# Mutations at the interface of a minibinder and a Bacillaceae oxidoreductase

The target was an FAD dependent oxidoreductase domain-containing protein from Bacillaceae, possibly represented here by a single domain. Its site comprised a largely hydrophobic N-terminal strand, the following helix and nearby loops.

Target sequence: MYEWVIIGGGIHGCTVANFLVKSGKTVIDDIRLIDPHAEPMARWKRNTNRIGMEYLRSPVVHHIDIHPFSLQKYSTSGDSRDFYGYYKRPKLDLFNEHSDSVLRDFDIKKAWHQRIIKNGVKSSKTPAIKARLRKSCFIS

Starting 73-residue minibinder: MEFDENGEADLTVIRLIDENGNVFKVIIPANEYSLEEAKRIGFEALREVRGEDVDESKYKVMFKEIVLELENQ

Predicted complex (target, then binder):
């Protein structure tokens, strides 16, 4: 039986899977991501393309890899072509290429299951009780 | 967008605990589902992994809301 099931293969689901593997909490073979799309981050890529996004609104340290400078180090052109502003907001294409590279490196396709989970349709927004965890303390 | 402007992503961990204390963990986005919808998603995921129907009365269902934060703040 898989130890972890992640519903949704968007940015958050891919980030969680990457952290579980790279932090040593599990191996990719014990994870299953269930998503209706054939490829990771499909909804993100479709939606950002639809609105014509050029740069992310988030800074360079916000990405799916466990290492905070992973995206910045991935850039080969230097900062002026790939980033905008003081917080180095990454160009969308760079962000997507880096994400694809990270996903390939930890072998996300082994965990990918293209399927729709019934009753997974988003309902009206309902507040949930929250507990905050940092990435380094996420997995017990 | 999966992360907000502050580098935070809210997650729900659905914990399905069987008679022997084994914990099946299902992770979904927070704030997108009611707790009843999350419970149904949890058991549908369990049925998918097992390939068979599941007697839900034999499981304890627990929820934990977490925020995944990028540590380089």

The binder's second strand initially paired with the backbone of target Val5 and Ile7, flanked by two other binder strands and a helix. All structures and outcomes were computational predictions, untested by experiment. Each variant was made from, and compared with, the best design so far, termed the reference.

## The paired strand and N-terminal loop

Ile27Val altered a second-strand residue that lay against target Trp4 and Ile6 and paired with Val5 and Ile7. In predicted binding, the variant was improved, and it became the reference. Valine kept these contacts, while a shifted pose brought binder Val13 against target Trp4. Removing a methyl group while retaining strand-favoring β-branching may have let the strands settle more comfortably.

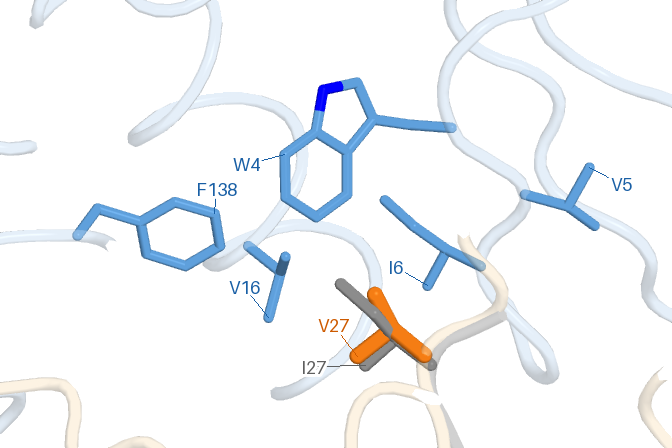
Ile27Val beside target Trp4, Val5 and Ile6, with the old side chain gray, the new one orange and target residues blue. In every panel, a dashed line is a polar contact in that particular model; the description keeps to bonds found in a majority of the models.

Lys25Glu reversed the charge of a second-strand residue that formed a salt bridge with target Glu3 and rested on Trp4. The mutation compromised predicted affinity. Glutamate preserved the backbone pairing and hydrogen-bonded to target Tyr2, but repulsion from Glu3 probably outweighed that gain.

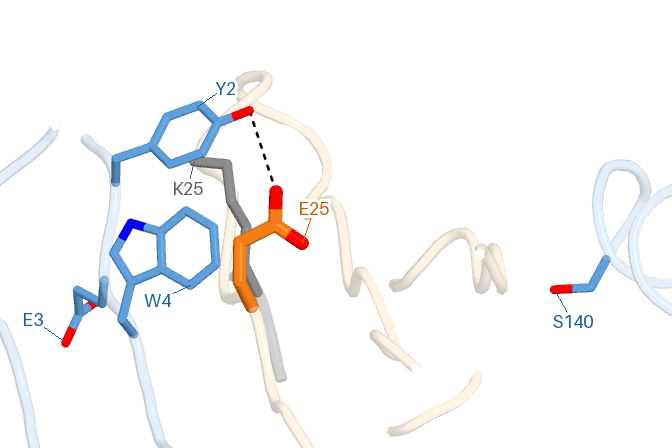
Lys25Glu beside target Tyr2, Glu3 and Trp4.

Glu2Asp shortened a binder loop residue that grazed target His12 and Lys125. It left the modelled hold on the target about as it was, and was not retained. Aspartate made a backbone hydrogen bond with target His12, apparently of little net value.

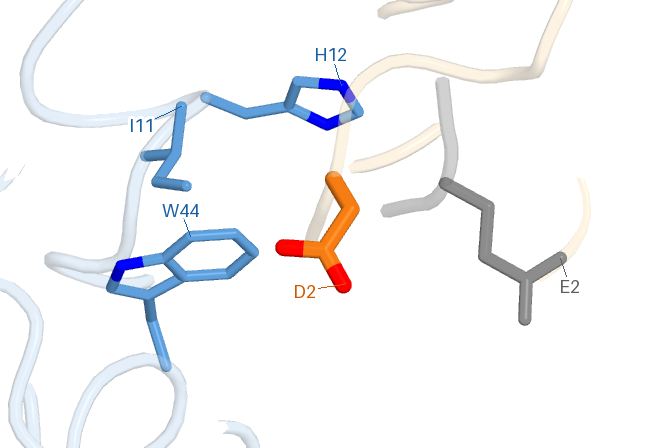
Glu2Asp near target Ile11, His12 and Trp44, with the old binder laid onto the new pose.

Val27Met placed a longer, unbranched side chain where valine met target Trp4 and Ile6. Predicted binding strength was far lower than for the reference. No reliable pose emerged; flexible methionine may have supported the paired strand less well than compact valine.

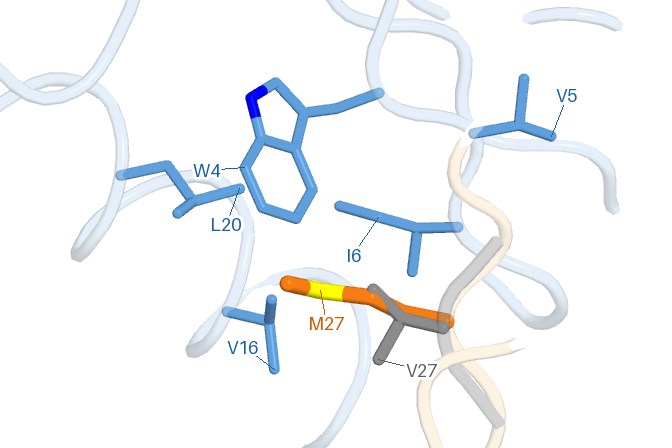
Val27Met among target Trp4, Ile6, Val16 and Leu20.

## The first strand, helix and neighboring positions

Glu8Asn, Ala9Asp, Tyr33Glu and Ala45Tyr were introduced together. Binder Tyr33, in a loop, had hydrogen-bonded to the backbone of target Gly120 and Lys122. In the binder's first strand, Ala9 had no steady partner and Glu8 brushed target Arg132, while its helical Ala45 skimmed target Val5, Ile7 and Ile117. In computed binding, the variant was severely impaired, and it could not be placed with confidence. Loss of the Tyr33 contacts or crowding at position 45 could have contributed, but neither was isolated.

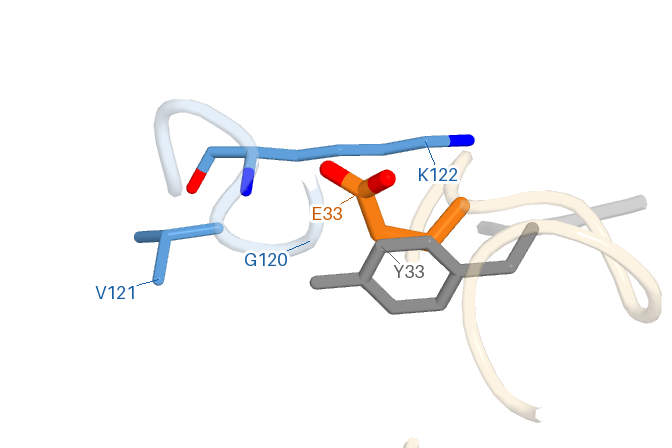
Tyr33Glu near target Gly120, Val121 and Lys122, with the variant laid onto the earlier design's pose.

Leu11Met changed a first-strand residue resting on target Val16. The mutation left predicted affinity essentially intact and was not carried forward. Methionine reached target His12 as well as Val16, although its flexibility may have offset the added contact.

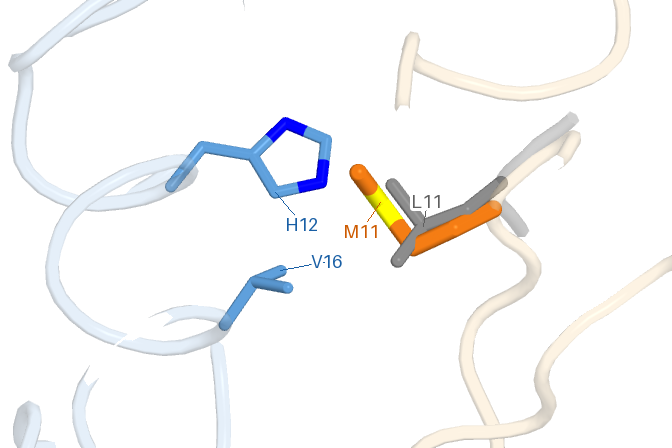
Leu11Met beside target His12 and Val16.

Glu44Met removed a charge from the binder helix, where glutamate lightly touched target Ile117 and Lys118. It left the modelled hold far looser than that of the reference, with no dependable pose. The sparse original contacts did not explain so large a loss, though a polar group may have suited this target loop.

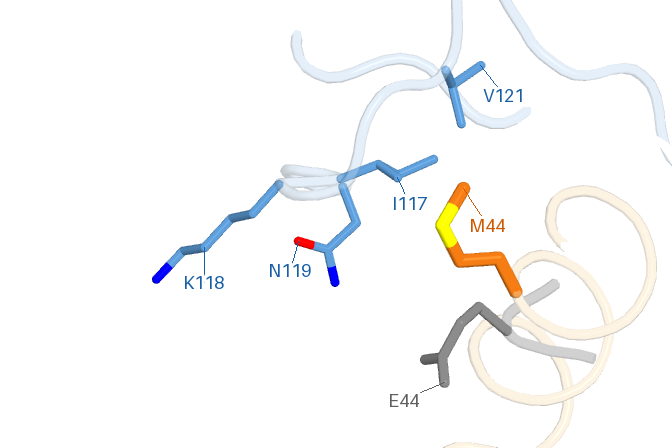
Glu44Met beside target Ile117, Lys118 and Asn119.

Leu11Ile moved the branch point of the side chain that met target Val16. Predicted binding strength was far higher than for the reference, which this variant replaced. Isoleucine still touched Val16, but the pose shifted: binder Asp10 gained a backbone hydrogen bond with target His12, and binder Leu70 moved from target His62 to Ile66. β-Branching at unchanged size may have steadied the strand, since the local contact alone did not account for the gain.

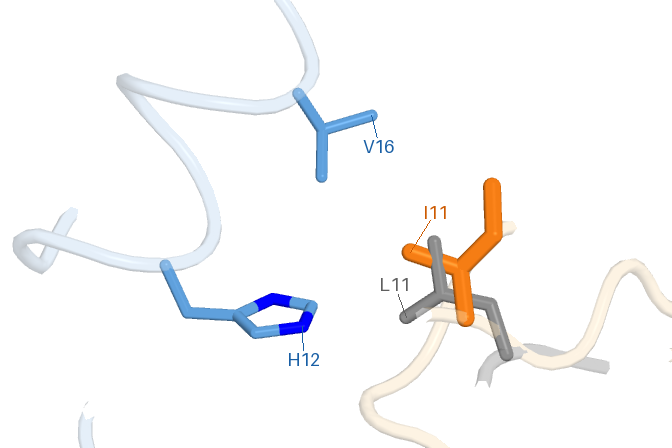
Leu11Ile beside target His12 and Val16.

Ile11Val, Lys25Arg, Val27Ile and Glu48Ile were combined. Binder Ile11 had touched target Val16, and binder Val27 target Trp4 and Ile6; binder Lys25 and Glu48 had formed salt bridges with target Glu3 and Arg115, respectively. In predicted binding, the variant was greatly impaired. Both bridges disappeared, binder Val11 moved to target Ala131 and Leu133, and binder Ile48 met target Ile34, Arg115 and Ile117. Displacement of the first strand and reversal of the earlier gain at position 27 were plausible but inseparable causes.

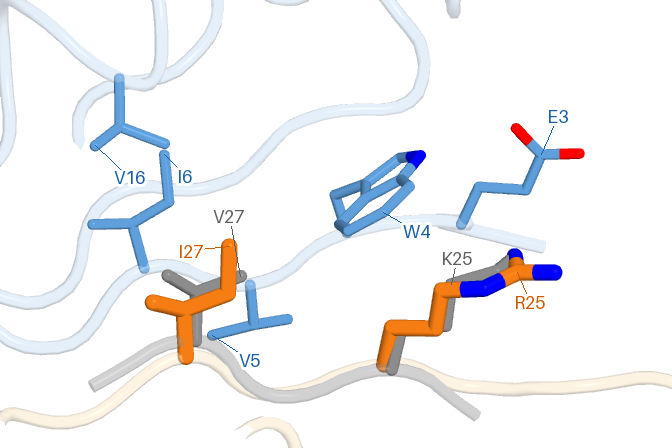
Val27Ile and Lys25Arg along target Glu3, Trp4, Val5 and Ile6.

## The binder loops and outer strands

Phe3Trp enlarged a binder loop residue that had no stable target contact in the reference. The mutation reduced computed affinity. Tryptophan also found no partner, and the shifted pose lacked the salt bridge from binder Lys25 to target Glu3, suggesting an indirect effect.

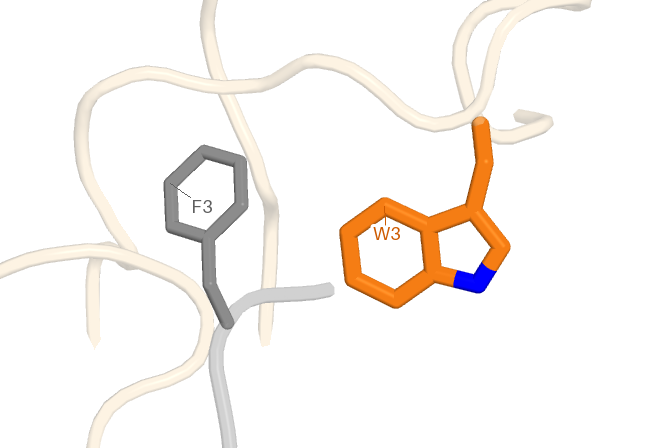
Phe3Trp with the old binder laid onto the new pose and no target residue close enough to draw.

Met1Asn, Ala9Leu, Val13Ala and Ala30Arg altered the loops and first strand. Of the original residues, only Val13 had a steady partner, target Trp4. The mutations left the predicted hold looser than that of the reference. Binder Leu9 reached target His12 and Thr15, and binder Arg30 also met His12, but the Trp4 contact and binder Asp10's hydrogen bond were lost. The new packing apparently did not compensate, although no single mutation could be blamed.

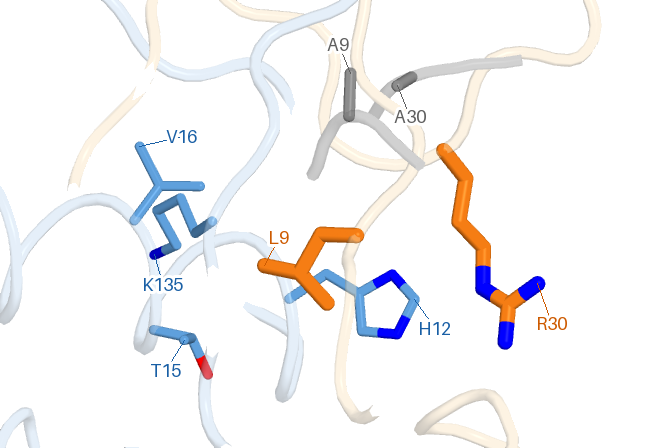
Ala9Leu and Ala30Arg near target His12, Thr15 and Val16, with the old binder laid onto the new pose.

Met1Phe, Glu8Gln, Tyr33Phe and Glu69Phe came next. Binder Met1 and Glu8 had lacked steady partners, whereas Tyr33 lay against target Val121 and binder Glu69 grazed target Phe19 and Arg134. Modelled binding strength was lower than for the reference. Binder Phe1 engaged target His12 and Thr15, and binder Phe33 met target Asn119. Loss of the binder's Asp10 hydrogen bond and Lys25 salt bridge may together have outweighed this aromatic packing.

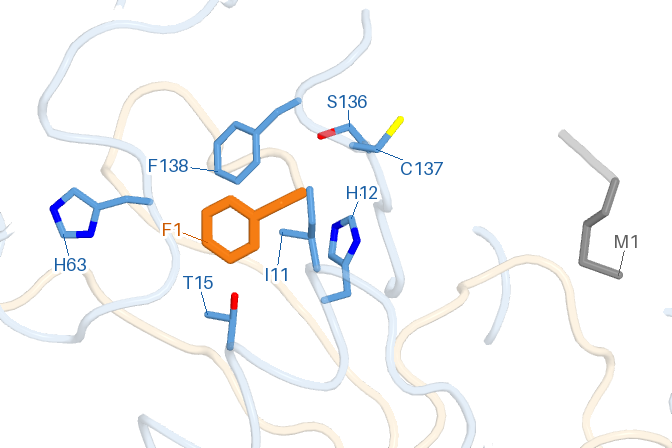
Met1Phe near target Ile11, His12 and Thr15, with the old binder laid onto the new pose.

Lys25Leu was combined with Asn31Gly in a loop and Glu65Ile and Glu69Arg in the third strand. Binder Lys25 had bridged to target Glu3 and touched Trp4; binder Asn31 and Glu65 had no persistent contacts, and Glu69 only brushed target Phe19 and Arg134. In predicted binding, the variant was improved, and all four mutations entered the reference. Binder Leu25 kept the Trp4 contact and paired with target Glu3 and Val5, and the pairing extended to binder Val23 and target Met1. Binder Ile65 met target Leu133, while binder Asp10 traded its hydrogen bond for a salt bridge with target Arg134. Longer pairing and new hydrophobic contact probably helped, but the credit belonged to the set.

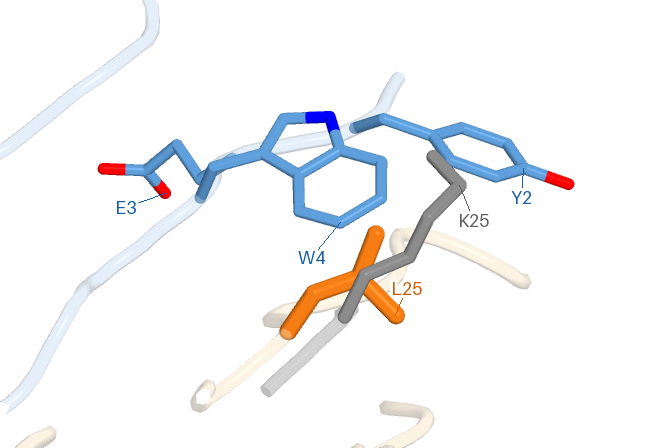
Lys25Leu beside target Tyr2, Glu3 and Trp4.

## The paired strand and its flanks

Glu48Val replaced the binder helix residue that formed a salt bridge with target Arg115. The mutation spared predicted affinity but was not adopted. Valine lay against target Arg115 and Ile117, so nonpolar contact may have substituted for the charge pair.

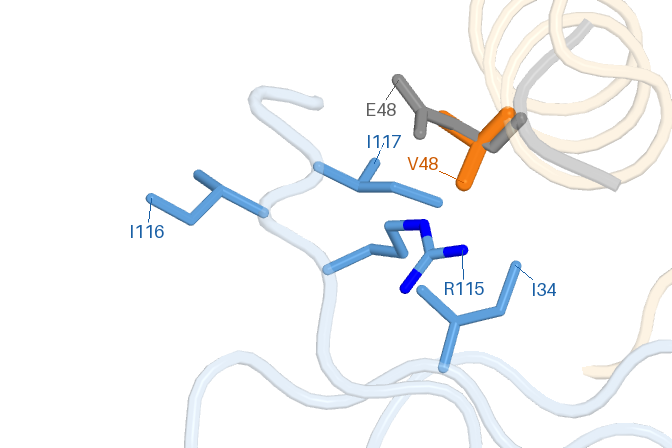
Glu48Val near target Ile34, Arg115 and Ile117.

Ala9Met lengthened a first-strand residue with no steady partner. It left the computed hold about as it was, and the reference stood. Methionine reached target His12, Thr15 and Val16, perhaps gaining no more than it cost to order a flexible side chain.

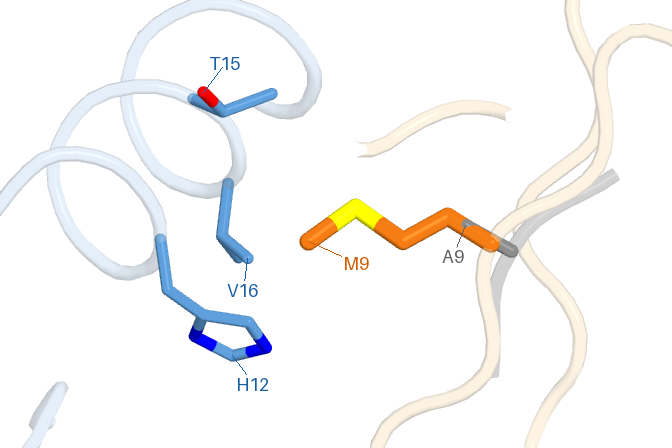
Ala9Met beside target His12, Thr15 and Val16.

Leu25Glu, Val27Tyr, Met62Glu and Phe63Met were made together. Both second-strand residues had touched target Trp4, with binder Val27 also meeting target Ile6, while the third-strand pair had no lasting contacts. Expected binding strength was lower than for the reference. Backbone pairing survived and binder Tyr27 extended to target Val16 and Leu20, but binder Glu25 exchanged target Trp4 for Tyr2, and binder Asp10 lost its salt bridge. An acid near target Glu3 and bulk at position 27 may both have contributed.

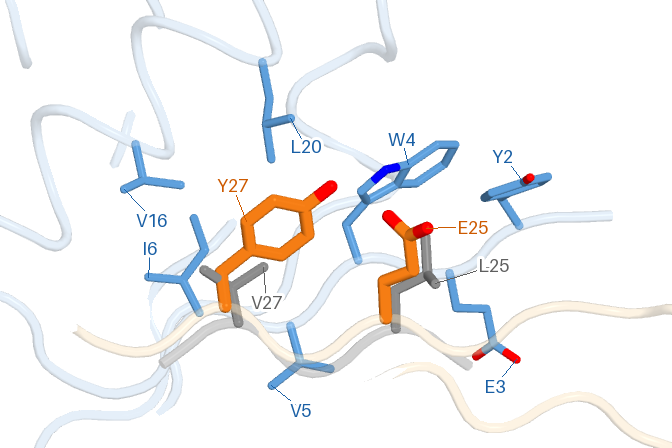
Val27Tyr and Leu25Glu near target Tyr2, Glu3, Trp4, Ile6, Val16 and Leu20.

Phe24Pro changed a second-strand residue lying against target Glu3 and Val5. The mutation severely compromised predicted affinity. The binder adopted a different pose, in which proline made a backbone hydrogen bond with target Glu3. Proline lacks an amide hydrogen and restricts the backbone, so it probably distorted the strand as well as removing aromatic packing.

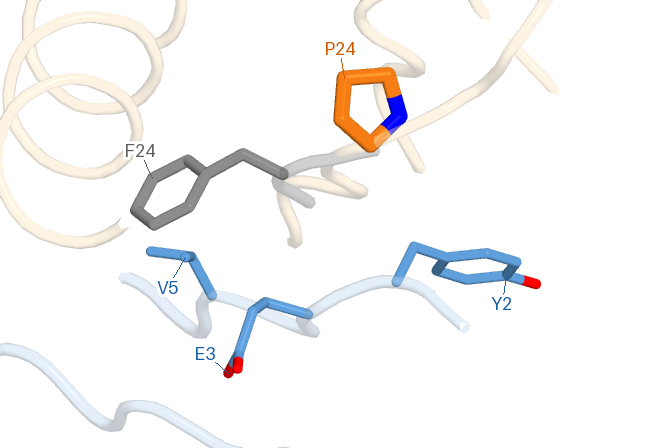
Phe24Pro beside target Tyr2, Glu3 and Val5.

## The whole interface

The best design carried Leu11Ile, Lys25Leu, Ile27Val, Asn31Gly, Glu65Ile and Glu69Arg. It was predicted to bind far better than the starting design, through a confidently modelled interface.

Final sequence: MEFDENGEADITVIRLIDENGNVFLVVIPAGEYSLEEAKRIGFEALREVRGEDVDESKYKVMFKIIVLRLENQ

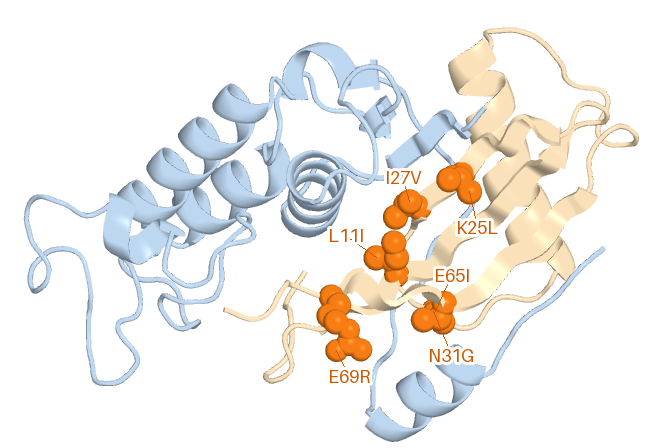
The final complex, with the target pale blue, the binder pale orange and side chains differing from the start as orange spheres.

Overall, the predictions favored a hydrophobic binder strand at positions 23 to 27, paired with the target backbone from Met1 to Ile7. The clearest individual preferences were β-branched residues: valine at binder position 27, against target Trp4 and Ile6, and isoleucine at binder position 11, whose benefit may have been indirect. Binder Leu25 on target Trp4 and binder Ile65 on target Leu133 were supported only as part of a group.

Around this core, the predictions favored keeping binder Glu44, which in the final model hydrogen-bonded to target Lys118 and Asn119, and more tentatively binder Tyr33, beside target Lys122. Binder positions 2, 9 and 48 tolerated the single substitutions tried, without gaining from the added contacts. The predictions argued against proline at binder position 24, glutamate at 25, methionine at 27 or 44, and tryptophan at 3.